# Tuning an antibody against a fish interferon

The target is interferon a3-like from Simochromis diagramma.

Target sequence: MPLQDEDKLAFIVQILEEVAALFEEHRSSAPWEENTVENFLNIVNKQAEELRSCIGSHSYTTQKVQRRTEMYFKRLSNEILKKNGYSAEAWETIRNITKDHLSQCGFLVNSLGNAH

Starting antibody Fv, numbered sequentially along each chain: VH: EVQLQQSGPELVQPGASVKISCKTSGYGSANALVHWVKQSHGKSLEWIGGILLENGSTSYKQSFKDKATLTVDKSSSTAYMELNSLTSEDSAVYYCATAFREYWGQGTLVTVSA VL: DILLTQSPAILSVSPGERVSFSCRASQSISDALHWFQQRINGSPRLLIEYASSSLSGIPSRFSGSGSGTDFTLTINSVESEDIADYYCQQSYSLEDTFGSGTKLEIK

Modelled complex:
């Protein structure tokens, strides 16, 4: 069953917020310069804030969908980063996975019309 | 759909080496990392190690560091495990699995005969 | 190493009965406990992750509970297709470990 437009936005916002938390959790171990990570986080958090302002006060994903997303990012942090020692190689893998997710978020936002 | 297809069974002599393949297909987090797991007959599962598919970075259980070597061919999305200096204790079914262990290969039986 | 102790080794129940599988960790592992089903000649199948979160496509009769050291997998009404070995696995430490398994038999 396809998501409603506000449900799609709420899902996108959750994804952006989870990506930000993932990079923040152990940012000192990341191979990129601190200001590069900071600029990335500022962009992601600002996008999340702007999209959240477009969502009605009771628009939300179901608790089941929200928990599934939380578990997915918990598994990324544990299985890719932690178990590989927060290596530059593990962070590179996270960056590539994250890039794919953010690209998909851009597609979903475009399908709802001009968000900007 | 994510699938992991392993190479077929191996019958080998003690002291030999064997190389098992695990070809991944489909898209998603399943392509980020491949785990390898051993299951001896009548025994539980034992984690061997894992490999990041994009760059070939590996991690190993300490007891398998001198037994197993994990490699990857990124262009074919195929992970490999080589087991060296085989003994009867290495006779087992060996599985590959995706990063979150949601998908498993069908298993590869390795039999080390005297 | 974190030891996972599964009990009992064998559960024998009638169709439709409720059954519970026990897994005890030698130290606290928070919620980093996962449950697998393995049918005869089959590959392991992940049922429950992080103690209580069911994977997509897993029948609702399967549920998980617990945290810390004591974990339970429950099938609220056993079906014949549930005949299998069940393993717990922890991901709290850098090296995974699995329990020795519990075999489910149908009378």

All structures and effects on binding here are computed, not measured, and reflect how a structure prediction model judges the interface.

## Round 1

What does VL D96W, in CDR-L3, do to the starting design?

It is predicted to diminish binding sharply. VL D96 forms a salt bridge with target K83, and with tryptophan there the model cannot place the antibody reliably. Lost charge and added bulk are both plausible causes.

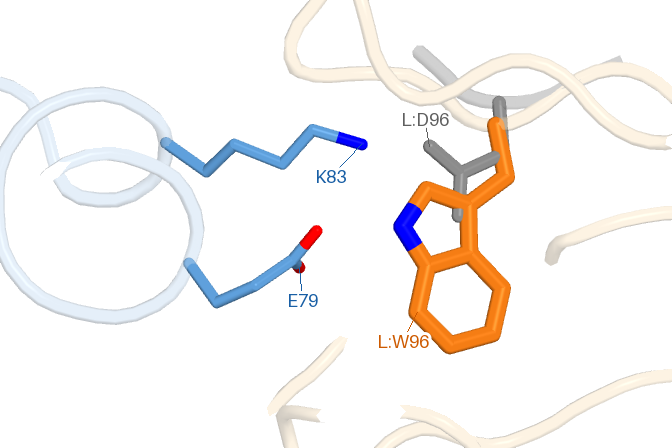
VL D96W on the earlier pose beside target E79 and K83, with the old side chain gray, the new one orange and target residues blue. In every panel, a dashed line is a polar contact in that particular model; the text follows the consensus of the predictions, so the two can differ.

## Round 2

How does VH L52M/VH A99P/VL Y50F, spanning CDR-H2, CDR-H3 and CDR-L2, fare?

It scores far below the starting design, with no dependable pose. Originally, VH L52 rests against target N84 and E89, while VH A99 grazes target E79 and I80. VL Y50 lies along target M71, K74 and R75 and hydrogen bonds to N78. Phenylalanine lacks the hydroxyl and proline constrains the backbone, but no single mutation can be blamed.

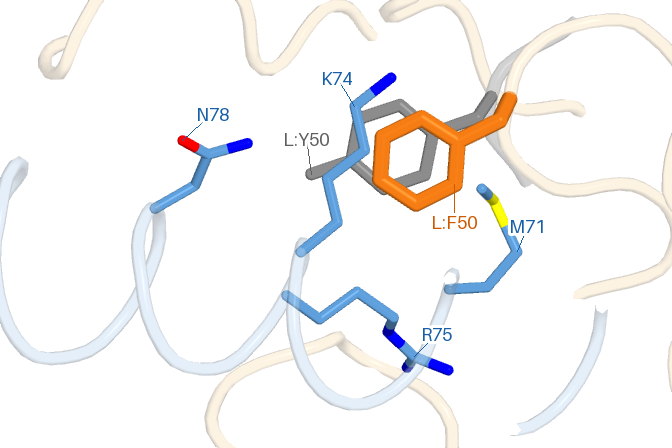
VL Y50F, overlaid on the earlier pose, with target M71, K74, R75 and N78.

## Round 3

What follows from VH S59Y in CDR-H2?

The variant is much less likely to bind, by the model. The serine only brushes target N84, yet tyrosine leaves the docking uncertain. So light a contact does not explain the result, though the ring may lack room.

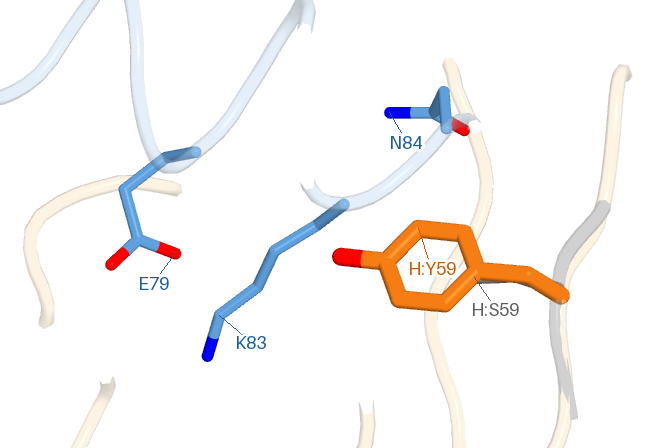
VH S59Y near target E79, K83 and N84.

## Round 4

How does VL D96Y, in CDR-L3, compare with the starting design?

It is a far poorer predicted binder, and no reliable complex emerges. Tyrosine can hydrogen bond but, like tryptophan, is bulky and uncharged, so it cannot reproduce the salt bridge to target K83.

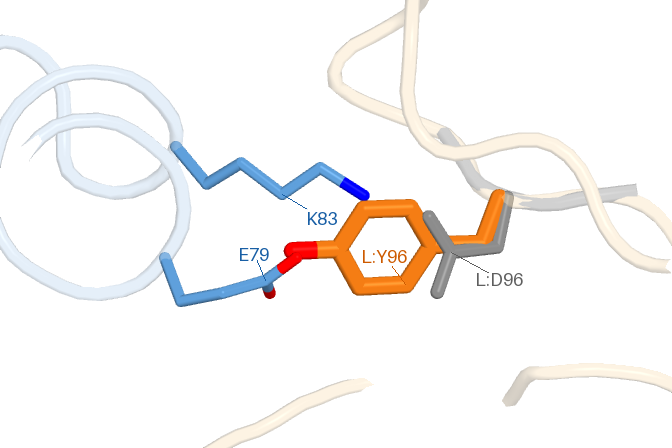
VL D96Y superimposed on the earlier pose, beside target E79 and K83.

## Round 5

What is the effect of VL L94T in CDR-L3?

It is predicted to boost binding, and the variant becomes the best design so far. Leucine leans against target K83, whereas with threonine there is a backbone hydrogen bond to that lysine. The smaller side chain may let the loop settle into a better position.

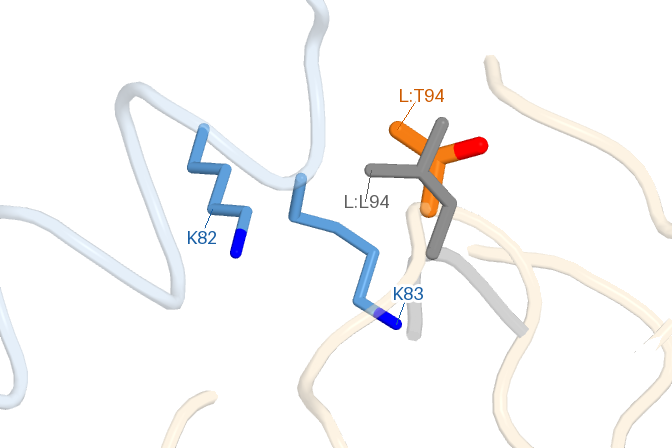
VL L94T with target K82 and K83.

## Round 6

What happens with VL D96E in CDR-L3?

It scores far below the best design so far. Glutamate keeps the salt bridge to target K83 but brings its negative charge close to target E79. VL S91 gains a hydrogen bond to that E79, yet the backbone bonds from VL Y92 and T94 to target K82 and K83 disappear, as does VH S29's packing on target Y72. Length seems to matter here as well as charge.

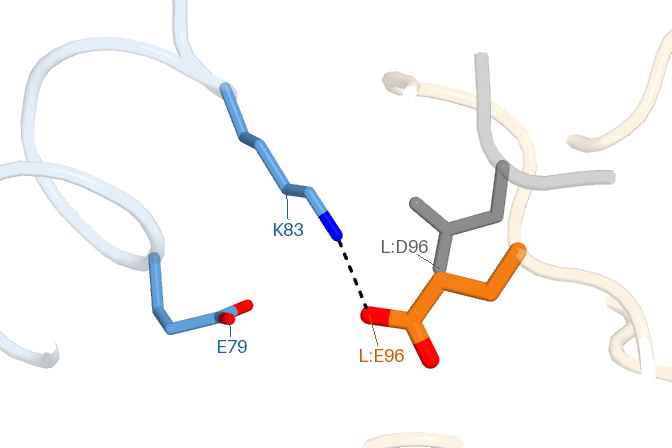
VL D96E beside target E79 and K83.

## Round 7

Where does VH L52Q/VH N55H/VL Y92I, in CDR-H2 and CDR-L3, land?

It is a poorer predicted binder than the best design so far. VH L52 sits against target N84, E89 and A90, but glutamine merely skims I80, N84 and T93. VH H55 still touches target E89 without asparagine's hydrogen bond to its backbone, and VL I92 loses the backbone bond to target K82. VH E54 and S57 also lose contacts, suggesting a looser CDR-H2, though the mutations' shares cannot be separated.

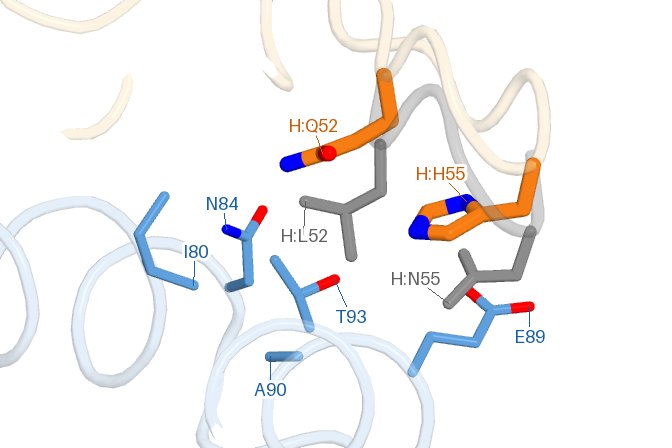
VH L52Q/N55H with target I80, N84, E89, A90 and T93.

## Round 8

How does the model judge VH G28S/S29P/E54L, in CDR-H1 and CDR-H2?

It scores above the best design so far and replaces it. VH 28 makes no lasting contact either way. VH P29 gives up serine's hydrogen bond to target Y72 but still packs against Y72 and I97. VH L54 trades a hydrogen bond to target N96 for packing on E92, and VL S93 gains a backbone bond to target K83. A stiffer CDR-H1 or less negative charge near target E92 could help, but neither is tested alone.

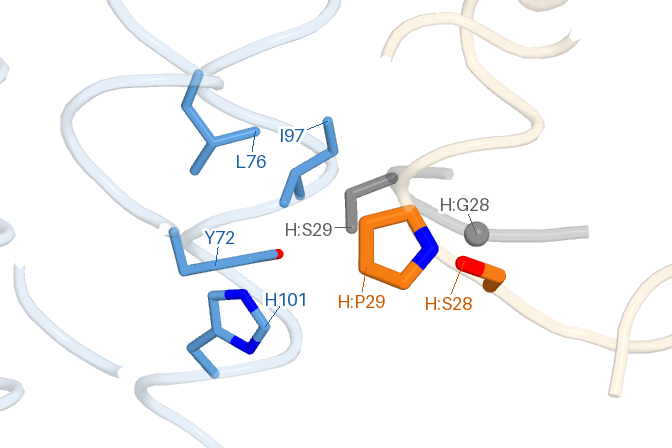
VH G28S/S29P near target Y72, L76, I97 and H101.

## Round 9

What comes of VH L52Q/VL E49K/VL S91D, in CDR-H2, the VL framework and CDR-L3?

Predicted binding falls steeply, and the model settles on no convincing pose. VL E49 pairs with target R75, and VL S91 now hydrogen bonds to target E79, so both replacements would put like charges together. That repulsion is a plausible cause, although VH L52's packing is also at stake.

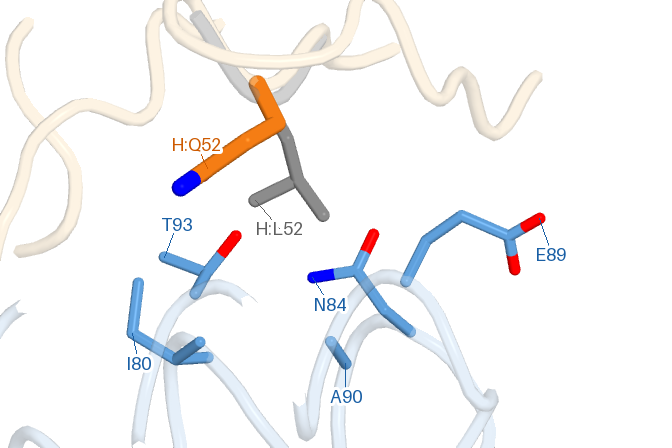
VH L52Q laid onto the earlier pose, with target I80, N84, E89, A90 and T93.

## Round 10

What does VH L52S/VL D31Q/VL D96I, in CDR-H2, CDR-L1 and CDR-L3, do?

By the model, it makes binding far less likely and leaves the pose unresolved. Neutral residues replace VL D31 and D96, the salt-bridge partners of target K74 and K83, while serine shrinks the side chain facing target N84, E89 and A90. The result fits the earlier sensitivity of VL 96 without isolating it.

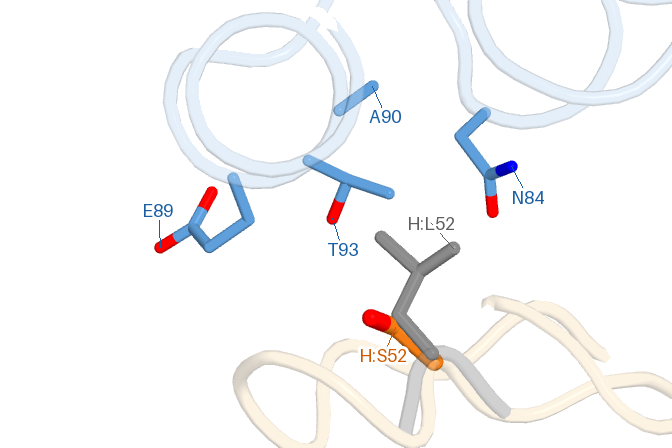
VH L52S on the earlier pose, with target N84, E89, A90 and T93.

## Round 11

How does VH Y27P, in CDR-H1, affect the prediction?

It scores about level with the best design so far and is not kept. Tyrosine hydrogen bonds to target D100, whereas proline has no stable target contact. That bond appears dispensable.

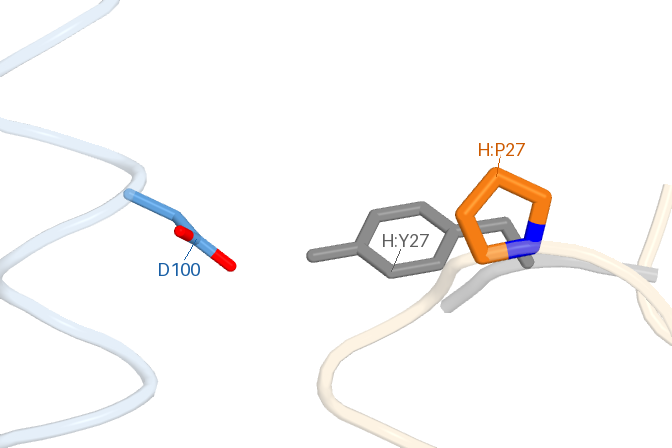
VH Y27P beside target D100.

## Round 12

What is the outcome of VL E49Q/S91R/E95W, in the framework and CDR-L3?

It is predicted to diminish binding, and the antibody docks differently. VL Q49 leaves target M71 and the R75 salt bridge, only grazing target N96 and D100. VL R91 pairs with target D100 instead of bonding to E79, and VL W95 loses glutamate's faint contact with target K83. The new salt bridge apparently does not make up for the original arrangement.

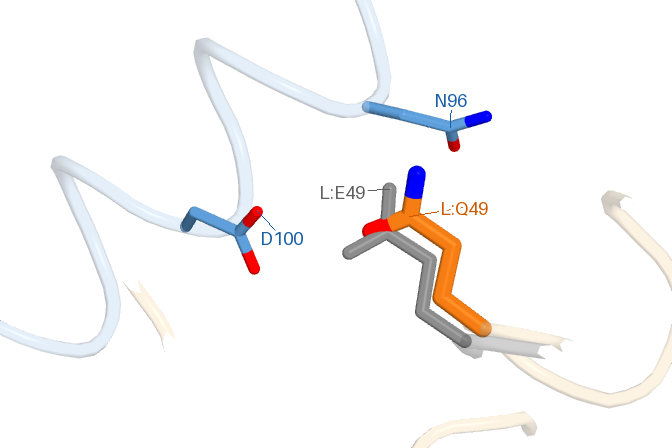
VL E49Q near target N96 and D100, with the old binder laid onto the new pose.

## Round 13

How does VH A99K/VL D31F/VL S91L, in CDR-H3, CDR-L1 and CDR-L3, perform?

It is a much poorer predicted binder, with no trustworthy placement. Hydrophobic side chains cannot maintain VL D31's salt bridge to target K74 or VL S91's hydrogen bond to target E79. Lysine at VH 99 may also crowd target E79 and I80, which alanine just reaches. Any of these could contribute.

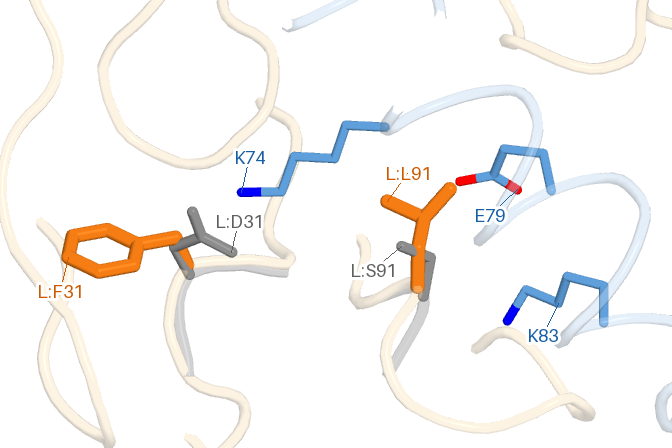
VL D31F/S91L overlaid on the earlier pose, with target K74, E79 and K83.

## Round 14

What difference does VL Y50W make in CDR-L2?

Predicted binding is essentially unchanged, so tyrosine stays. Tryptophan drops the hydrogen bonds to target N78 and E79 but covers target M71, K74, R75 and N78. VL S91 picks up hydrogen bonds to that N78, while VH L52, VL E49 and VL S93 lose some contact. Gains and losses seem to cancel, suggesting that tyrosine's hydroxyl is not essential.

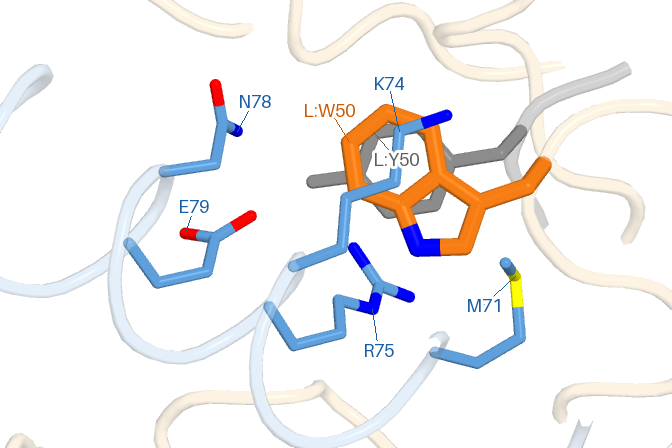
VL Y50W with target M71, K74, R75, N78 and E79.

## Round 15

What results from VL A32L in CDR-L1?

The variant is more likely to bind, by the model, and is carried forward. Alanine makes no steady contact, but leucine reaches target N78 and K82. VL Y50 adds packing on target R75 and E79, and VL Y92 on target K82. Filling this gap seems to outweigh the lost hydrogen bonds from VL Y50 to target N78 and VL S93 to target K83.

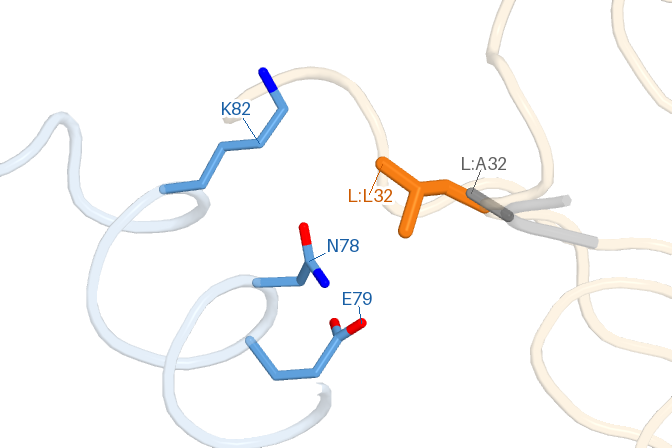
VL A32L beside target N78, E79 and K82.

## What this target wants

The best design overall combines VH G28S/S29P/E54L with VL A32L/L94T. It is a far better predicted binder than the start, with a confidently modelled interface.

Final sequence: VH: EVQLQQSGPELVQPGASVKISCKTSGYSPANALVHWVKQSHGKSLEWIGGILLLNGSTSYKQSFKDKATLTVDKSSSTAYMELNSLTSEDSAVYYCATAFREYWGQGTLVTVSA VL: DILLTQSPAILSVSPGERVSFSCRASQSISDLLHWFQQRINGSPRLLIEYASSSLSGIPSRFSGSGSGTDFTLTINSVESEDIADYYCQQSYSTEDTFGSGTKLEIK

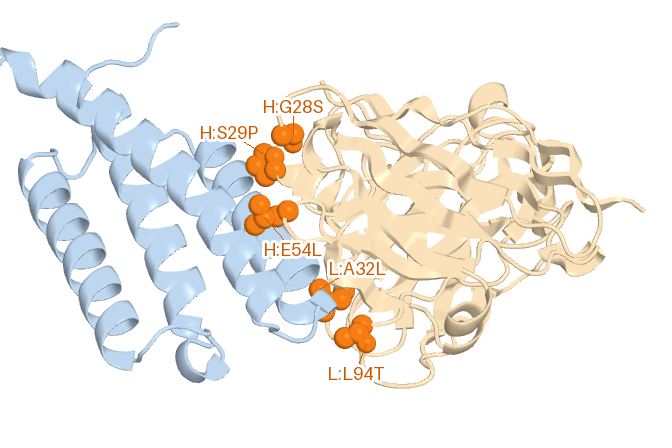
The final complex, with the target pale blue, the binder pale orange and side chains that differ from the start as orange spheres.

The predictions favor matching the charges along the target's helical stretch from K74 to K83. Acidic VL D31 meets target K74, VL E49 and VH E102 meet target R75, and VL D96 meets target K83. Target E79 takes a salt bridge from VH R101 and hydrogen bonds from VL Y50 and S91. The clearest preference is for short, acidic aspartate at VL 96, since even glutamate scores far lower.

Around these charges, the predictions favor close packing. VH F100, never varied, lies against target Y72, R75, L76 and E79, and VL 50 accepts tyrosine or tryptophan. Single mutations support leucine at VL 32, against target N78 and K82, and threonine at VL 94, beside target K83. VH P29 on target Y72 and I97, and VH L54 on target E92 and N96, are supported only together with VH S28.

The predictions argue against replacing VL D96 or putting a bulky ring at VH 59. Combined mutations also suggest, less firmly, keeping VH L52 and N55 against target E89 and avoiding like charges opposite target R75 and E79.